Q: The target is an SMI1/KNR4 family protein from Acinetobacter.
Target sequence: MDKYKIFNSAIVFVQSFNELNIAHEAYRGKEKDFSYFDSIKATKDIDPAWIFEEYSLKAESDLLPIGLGYSEHLTYFIDPSFKFYGGYDDYFCKIGDSVNSFFNNIFYEKNFIQL
Starting binder sequence: MTLAQQLSEALREALEGNPGIRRITVEVGGNVIEFPRDPDPPEPDDPEYAAARRLRRRLRRLERLLEAN

Folding the sequences together gives this model.
């Protein structure tokens, strides 16, 4: 059995946004980027040791996977207070302090703060 | 404000405030909503007003889809 702690912000986020896929394209740079919100897939795609031994310590909070971005390289996390983070191996960042700021930061100008 | 409305507001802010975005495409529940920046053919009167009206209509559709689950 997984040792994840389920909290209300994650339940509400998943109820609203699970299976949501967002693709965004820029005029310059030619890059397409996809964010796919699927908590089951995001949980299966990451080694829990990264979360419990690294990311949660840096965030100073419990974290739950909620989705994937950057062509499934970055895992998105939510905490109990609707704060959002991203992680990929030893890279870990704060993405937003609200649902609005989270989506704004993943759509275009990424104001990710490495922790 | 609902979570769907927060996403809708973030989309509006991104599309209106960031001229480098060409398109955002949202897929949910088998529905696809595109938010292109490229205008439809010019409107007779005010193409920017017409584009803003189309954006608001599409955002409201997305909100309804998300709230219906």
């Amino acid at each position: 059995m997984d040792k994840y702690k389920i909290f209300n912000s994650a339940i509400v986020f998943v109820q609203s946004f699970n299976e949501l896929n967002i693709a965004h394209e820029a005029y310059r740079g030619k890059e397409k980027d996809f964010s796919y919100f699927d908590s089951i897939k995001a949980t299966k795609d990451i080694d829990p040791a990264w979360i419990f031994e690294e990311y949660s310590l840096k965030a100073e909070s419990d974290l739950l996977p909620i989705g994937l971005g950057y062509s499934e390289h970055l895992t998105y996390f939510i905490d109990p207070s609707f704060k959002f983070y991203g992680g990929y191996d030893d890279y870990f960042c704060k993405i937003g302090d609200s649902v609005n700021s989270f989506f704004n930061n993943i759509f275009y100008e990424k104001n990710f703060i490495q922790l | 404000m609902t979570l769907a409305q927060q996403l809708s507001e973030a989309l509006r802010e991104a599309l209106e405030g960031n001229p480098g975005i060409r398109r955002i495409t949202v897929e949910v529940g088998g529905n696809v909503i595109e938010f292109p920046r490229d205008p439809d053919p010019p409107e007779p009167d005010d193409p920017e007003y017409a584009a803003a009206r189309r954006l608001r209509r599409r955002l409201r559709r997305l909100e309804r889809l998300l709230e219906a689950n």
Nothing here has been measured in a lab: the structures are computed, and each effect is called from a structure prediction model's own score for the interface.
The first step makes four replacements in the binder: L3V, I21N, E27R and R37L. In helix 1, L3 sits against the target's V12, S16, F17, F82 and V99. In the loop before strand 1, I21 rests on the target's Y108, and R37, in a later loop, lies on Y27. E27, in strand 1, pairs backbone to backbone with N21. What consequence do the four have for predicted binding?

A: Binding is predicted to become much weaker, so none is kept. The model no longer places the altered residues with any confidence. Valine is smaller than leucine and asparagine is polar, so greasy contact was probably lost, but four changes at once can't be ranked.

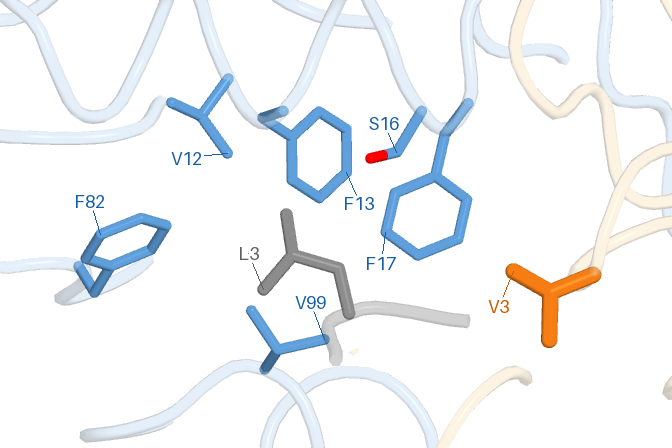
Close-up of L3V, laid onto the earlier design's pose, with the old side chain gray, the new one orange and target residues including V12, F17, F82 and V99 blue. Each close-up shows one of several predicted models, with close polar atoms joined by dashes; a bond that most other predictions lack is treated as absent in the text.

Q: The next step starts again from the original binder, with L11R, E27V and R37E. L11, in helix 1, touches the target's F107. E27 has its backbone pairing with N21, and R37 lies on Y27. Stronger binder, weaker binder, or no change?

A: No real change is predicted, and the running best stays as it was. The binder settles in a different pose. There R11 forms a salt bridge with the target's E19, hydrogen-bonds to the backbone of Q15 and N18, and lies against S16, F17 and L20. V27 only grazes A23, and E37 has no lasting contact. Perhaps the new charge pairing offsets what is lost elsewhere.

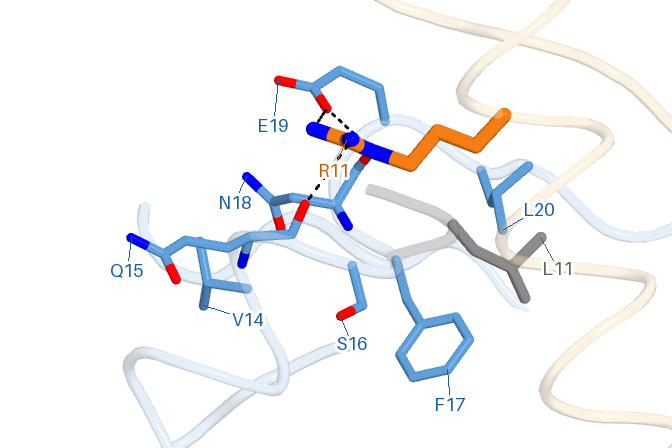
Close-up of L11R, with the old binder laid onto the new pose, near target residues including Q15, F17, N18 and E19.

Q: Imagine a binder that differs from the running best only by L11W. The leucine touches F107 of the target. How would its affinity compare?

A: Much lower affinity is predicted, and L11 stays. The model finds no dependable position for the tryptophan. Both side chains are greasy, so size is the likelier problem: the large ring system may not fit where leucine does.

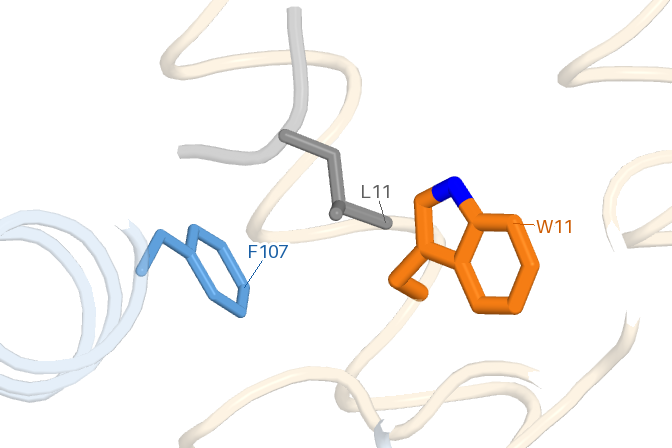
Close-up of L11W, laid onto the earlier design's pose, beside the target's F107.

Q: Now L7W, I21T and R37W together. L7, in helix 1, sits among three target phenylalanines, F17, F103 and F107. I21 rests on Y108, and R37 on Y27. What happens to predicted binding?

A: It becomes much weaker, and all three replacements are dropped. None of the new residues gets a trustworthy placement. Tryptophan may be too bulky for the space L7 fills, though the step doesn't separate it from the other two.

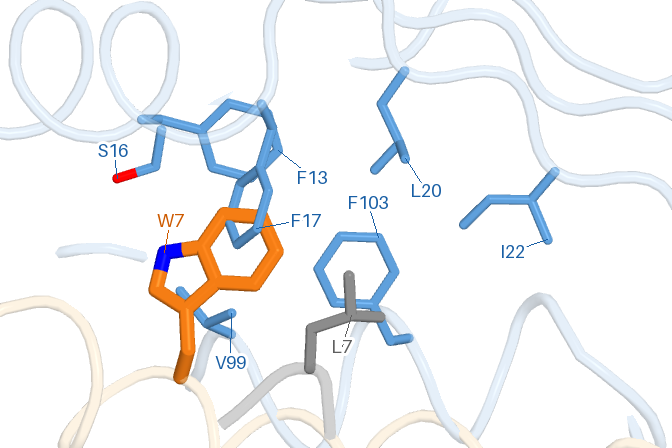
Close-up of L7W, laid onto the earlier design's pose, near target residues including F17, I22, V99 and F103.

Q: Next is E27K alone. E27 is in strand 1, where its backbone pairs with the backbone of the target's N21. Sort it: stronger, weaker, or no change?

A: Weaker, by a wide predicted margin, so E27 remains. The model is unsure where K27 goes. The contacts don't explain the size of the drop: the listed bond belongs to the backbone, which lysine also has.

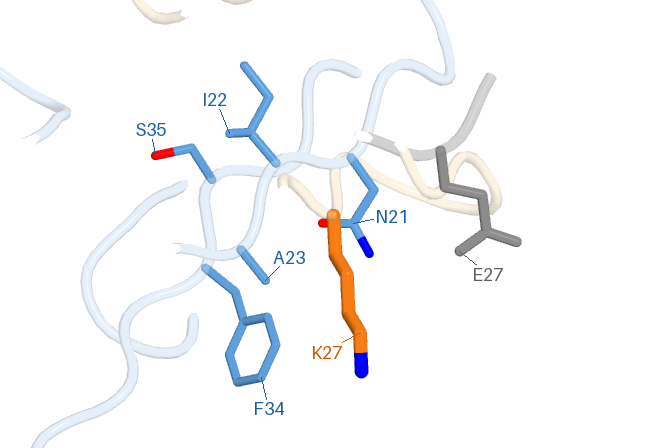
Close-up of E27K, laid onto the earlier design's pose, near target residues including N21, I22 and A23.

Q: Take the running best and change only E13 to arginine, E13R. E13 is in helix 1 and hydrogen-bonds to the target's N104. How would the affinity compare?

A: Lower affinity is predicted, and E13 stays. R13 has no reliable pose. The swap replaces an acid with a longer, positively charged side chain, which probably costs the bond to N104.

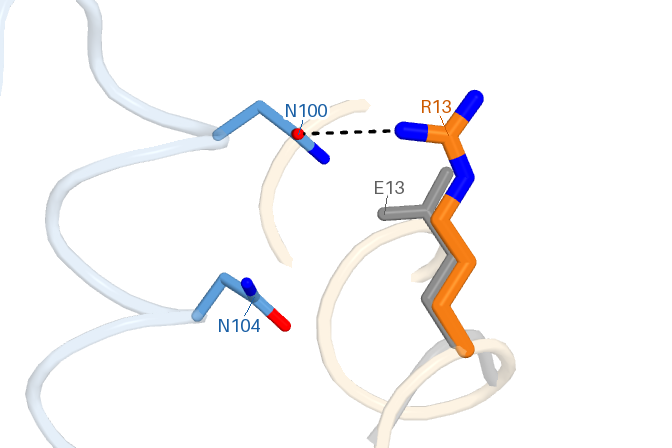
Close-up of E13R, near the target's N100 and N104.

Q: The next step combines P19Q, I21L and R23Q. P19, in the loop, just brushes the target's Y27, and I21 rests on Y108. R23, in strand 1, pairs with the backbone of E25 and also forms a salt bridge with it. What is the consequence?

A: Predicted binding becomes weaker, and the three are discarded. The model can't place the new residues firmly. Glutamine carries no charge, so it can't replace R23's salt bridge to E25. That may contribute, but the step doesn't isolate it.

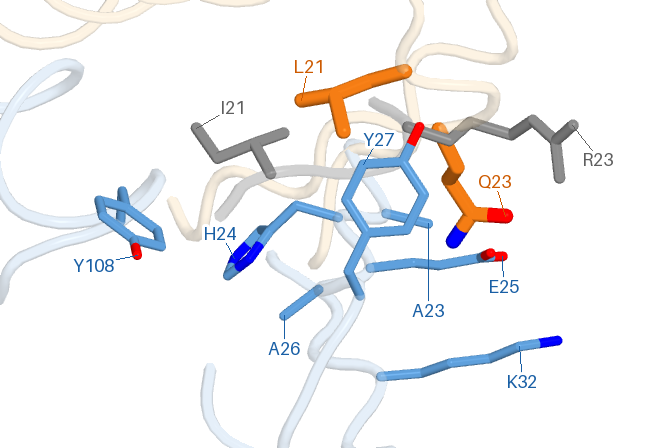
Close-up of R23Q and I21L, laid onto the earlier design's pose, near target residues including E25, Y27 and Y108.

Q: Then G20N alone. G20 is in the loop leading into strand 1, and its backbone pairs with that of the target's Y27. Stronger, weaker, or no change?

A: A stronger binder is predicted, and N20 joins the running best. The pairing with Y27 survives, and the asparagine side chain adds a hydrogen bond to the backbone of R28 and lies against that residue. Elsewhere, E9 gains a hydrogen bond to N100, and R22 now packs against E25. The likely reason is that glycine has no side chain to offer, while asparagine brings a polar one.

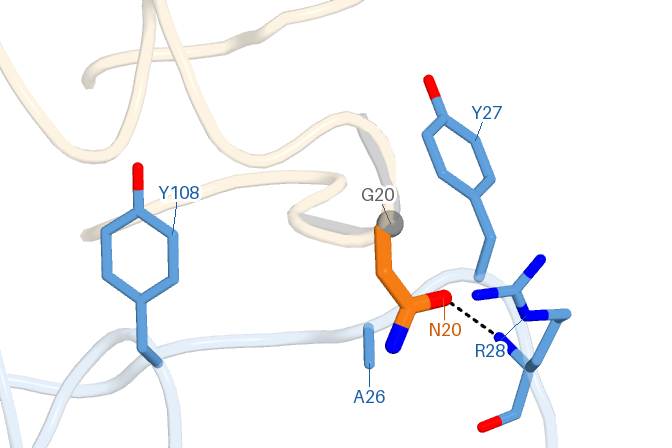
Close-up of G20N, near the target's A26, Y27, R28 and Y108.

Q: From that design, four replacements: E9R, A10E, E27N and L66D. In helix 1, E9 hydrogen-bonds to the target's N100, and A10 touches F103 and N104. E27 pairs through its backbone with N21, and L66, in helix 2, covers F17. How does the affinity compare?

A: It is predicted to be far lower, and the running best is unchanged. No new residue is confidently positioned. Two of the replacements put a negative charge beside phenylalanines, at 10 and 66, which is a plausible cause but not an isolated one.

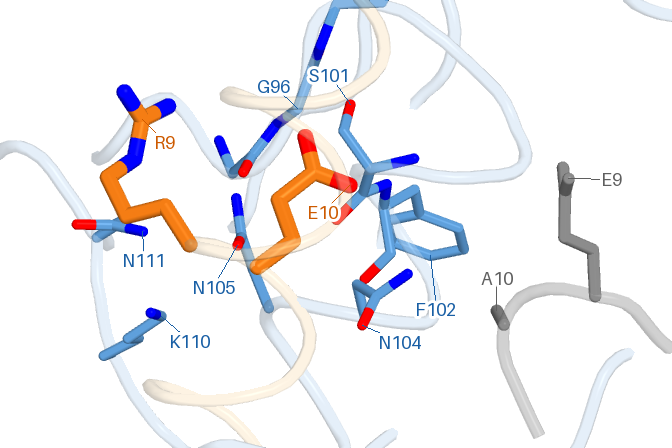
Close-up of A10E and E9R, laid onto the earlier design's pose, near target residues including S101, N104 and N105.

Q: Next, L11M, N18Y, N20Y and L66H. L11 touches F107, N18 in the loop touches Y108, and L66 covers F17. N20 pairs with Y27 and hydrogen-bonds to the backbone of R28. What does this do to predicted binding?

A: It weakens it greatly, and nothing is carried forward. All four new residues lack a clear position. Tyrosine is much larger than asparagine, so two of them may crowd the loop, but the blame can't be divided.

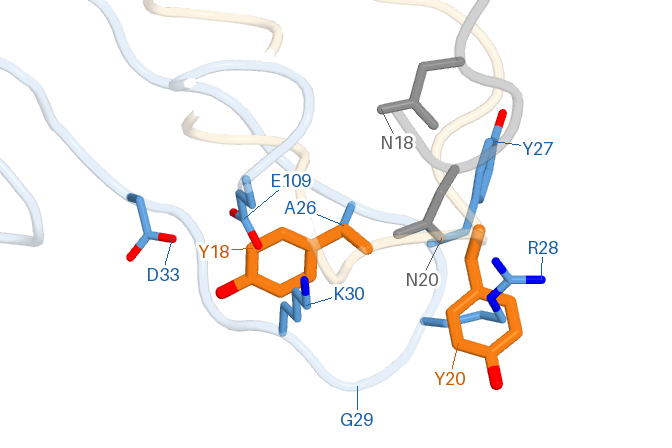
Close-up of N20Y and N18Y, laid onto the earlier design's pose, near target residues including Y27, R28 and E109.

Q: Now only D38E. D38 is in a loop and hydrogen-bonds to the target's Y27. Which bin?

A: No change is predicted, and the running best keeps D38. E38 holds no steady contact with the target. Since losing the bond to Y27 costs so little, that bond probably matters little. The charge is the same, and only the length differs.

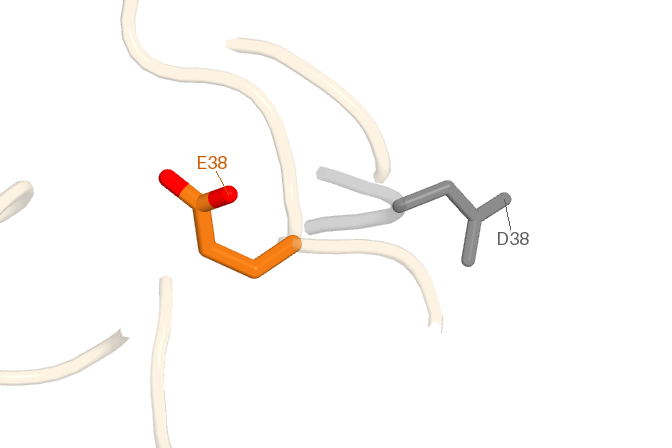
Close-up of D38E, with the old binder laid onto the new pose and no target residue close enough to be drawn.

Q: Consider L7V as the sole difference from the running best. L7 now touches the target's I22 as well as F17, F103 and F107. How would the affinity compare?

A: Lower affinity is predicted, so L7 stays. V7 reaches only F17 and F103. L3 also loses its contact with S16, and E9 its bond to N100. Valine is smaller, and probably fills this greasy site less well.

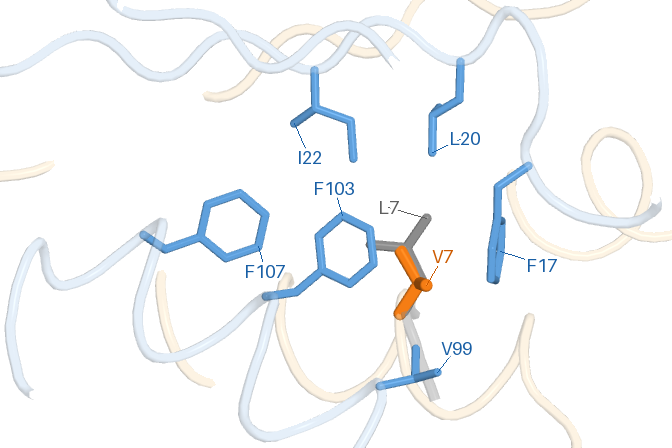
Close-up of L7V, near target residues including F17, I22, F103 and F107.

Q: The next step has L7N, A10M, E13R and L66M. L7 sits among F17, I22, F103 and F107, A10 touches F103 and N104, and L66 covers F17. E13 hydrogen-bonds to N104, and its backbone to Y108. What is the consequence?

A: Binding is predicted to become much weaker, and all four are dropped. The model commits to no position for them. Polar asparagine is a poor match for the aromatic surroundings of position 7, which may be part of the cause.

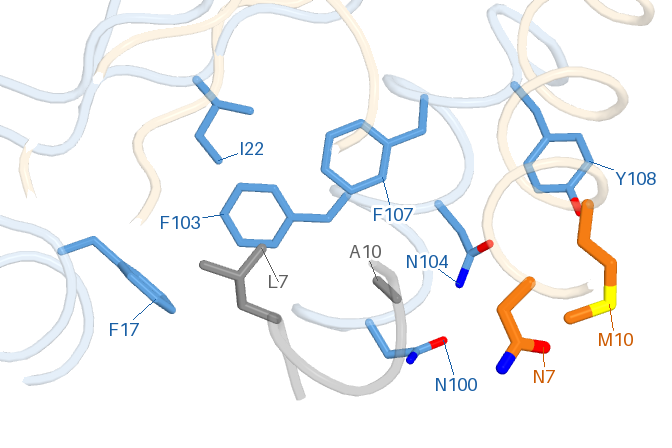
Close-up of L7N and A10M, laid onto the earlier design's pose, near target residues including F17, I22, F103 and F107.

Q: Next come N20D, P42D and P47G. N20 pairs with Y27 and hydrogen-bonds to the backbone of R28. P42 and P47 are in a loop with no steady contact to the target. Stronger, weaker, or no change?

A: Stronger, by prediction, and all three enter the running best. D20 keeps every contact N20 had, and positions 42 and 47 still touch nothing. The backbone of G17 gains a hydrogen bond to Y108, while L7 loses I22 and E9 loses N100. A negative charge near the target's R28 may help, but the gain belongs to the three together.

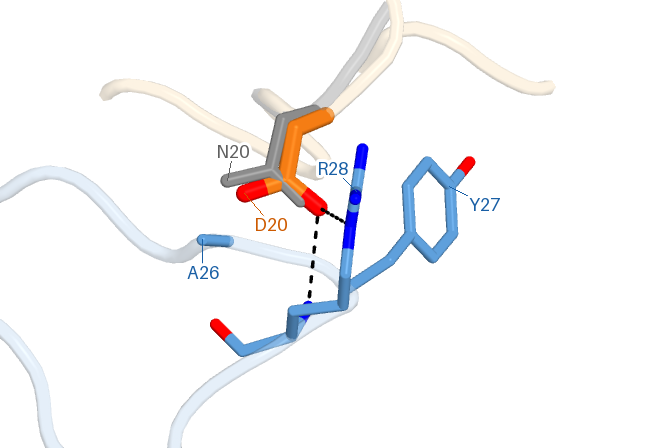
Close-up of N20D, near the target's A26, Y27 and R28.

Q: From there, A4L, A14D and R22K. A4 skims the target's F17, and A14, also in helix 1, packs against F107 and Y108. R22, in strand 1, pairs with the backbone of E25 and lies over E25, A26 and Y27. How would this version compare?

A: Its affinity is predicted to be far lower, and the running best stands. The new residues have no settled placement. A14D puts a charge against two aromatic rings, a likely though unproven contributor.

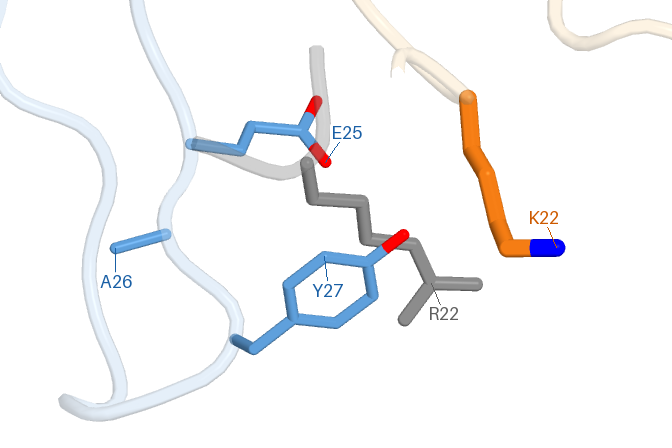
Close-up of R22K, laid onto the earlier design's pose, near the target's E25, A26 and Y27.

Q: Now A10M, D20S and L66E. A10 touches F103 and N104, D20 holds Y27 and R28 as before, and L66 covers F17. What follows for predicted binding?

A: A large loss, and none of the three is kept. Again the model gives no firm position for them. Glutamate brings a charge to a spot where leucine met a phenylalanine, which may hurt, but the other two can't be cleared.

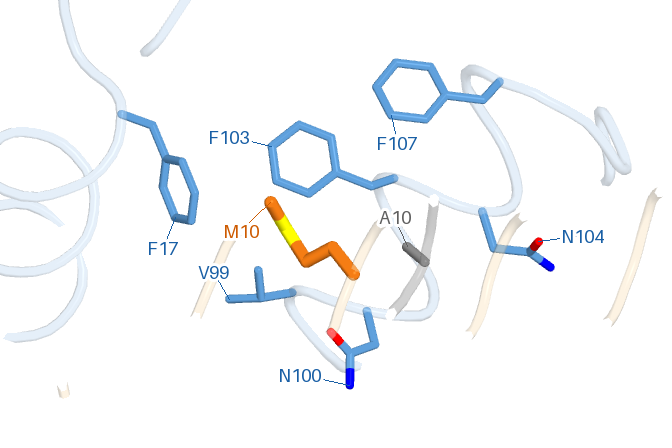
Close-up of A10M, near target residues including F17, V99, F103 and F107.

Q: Next, L3K, L11Q, R22E and I24M. L3 sits against V12, S16, F17, F82 and V99, and L11 against F107. R22 pairs with E25 and covers A26 and Y27, and I24, in strand 1, touches H24 and F107. Which bin?

A: A much weaker binder is predicted, and the running best is untouched. The new side chains can't be located reliably. L3K sets a charge in a greasy patch, and R22E brings like charges together at the target's E25. Either could contribute.

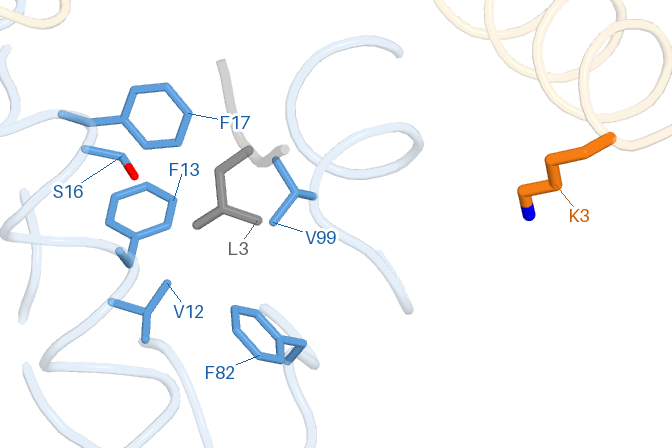
Close-up of L3K, laid onto the earlier design's pose, near target residues including V12, F17, F82 and V99.

Q: The following step has L7F, R37Q, D46E and E63V. L7 touches F17, F103 and F107, and R37 lies on Y27. D46, in a loop, and E63, in helix 2, have no steady contact with the target. How would the affinity compare?

A: Higher affinity is predicted, and all four are carried forward. F7 keeps the three phenylalanines and adds L20 and I22. Q37 only skims Y27, though D38 now packs there, and positions 46 and 63 still make no contact. The G17 bond to Y108 and V26's contact with I22 are lost. A larger aromatic side chain probably fills this site better, but the step doesn't prove F7 is responsible.

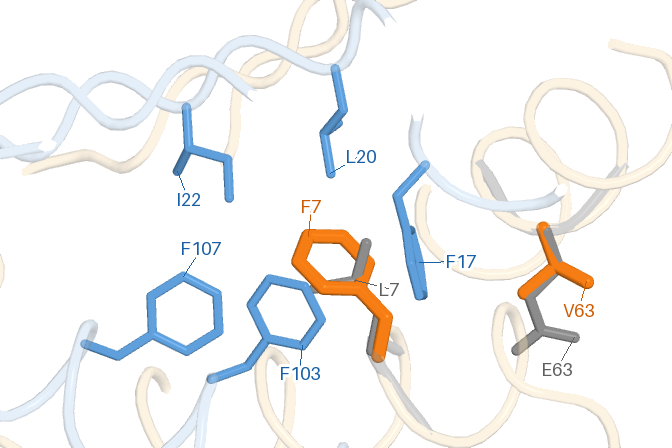
Close-up of L7F and E63V, near the target's F17, L20, I22, F103 and F107.

Q: Now E9A, G17A, I21P and I24V. E9 grazes N100, G17 grazes Y108, and I21 brushes E25, Y27 and F107. I24 packs against H24 and F107. What does this do?

A: Predicted binding becomes much weaker, and the four are rejected. A9 and A17 still graze the same residues, P21 has no steady contact, and V24 keeps F107 but not H24. N18 loses Y108, and D20 loses its bonds to Y27 and R28, while R22 gains a salt bridge with E109. The smaller valine probably explains the lost H24 contact, but not the whole drop.

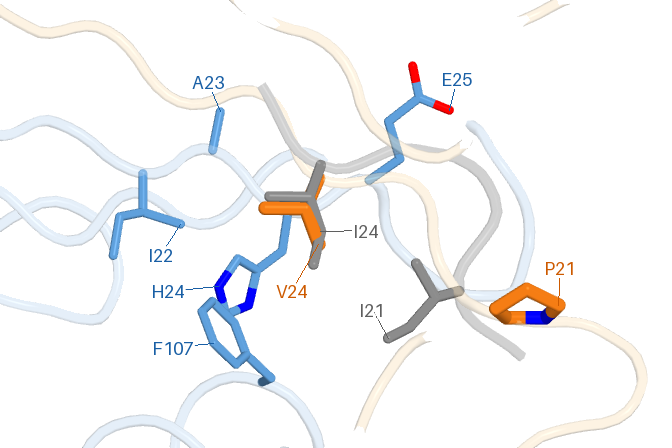
Close-up of I24V and I21P, near the target's I22, A23, H24, E25 and F107.

Q: Which design is the overall best?

A: The one carrying L7F, G20D, R37Q, P42D, D46E, P47G and E63V relative to the start. It is predicted to bind far more strongly than the starting binder.
Final binder sequence: MTLAQQFSEALREALEGNPDIRRITVEVGGNVIEFPQDPDPDEPDEGEYAAARRLRRRLRRLVRLLEAN

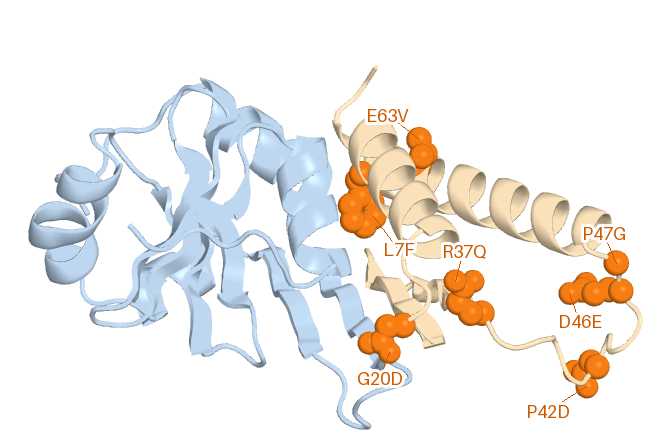
The whole final complex, with the target pale blue, the binder pale orange and the side chains that differ from the start as orange spheres.

Q: What does this target want from a binder?

A: The predictions favor a greasy helix face, a paired strand and a polar loop residue beside it. On helix 1, positions 3, 7 and 11 meet the target's hydrophobic surface. Position 7 favors a large greasy side chain: valine alone is predicted to weaken binding, and phenylalanine came with a gain, though in company. Leucine is the safer choice at 11, where tryptophan alone does badly; arginine was tolerated only in a shifted pose, with other changes. Keep leucine at 3 and 66 and small alanine at 10 and 14, since every step altering them fared worse, though never in isolation.

E13 is worth keeping for N104. At position 20, a short polar side chain that reaches R28 is favored: asparagine helped alone, and aspartate within a group. In the strand, R22 and R23 suit the target's E25, and I24 suits H24 and F107, though those positions were tested only in groups. Avoid lysine at 27, even if the contacts don't say why. Positions 37 and 38 look more forgiving.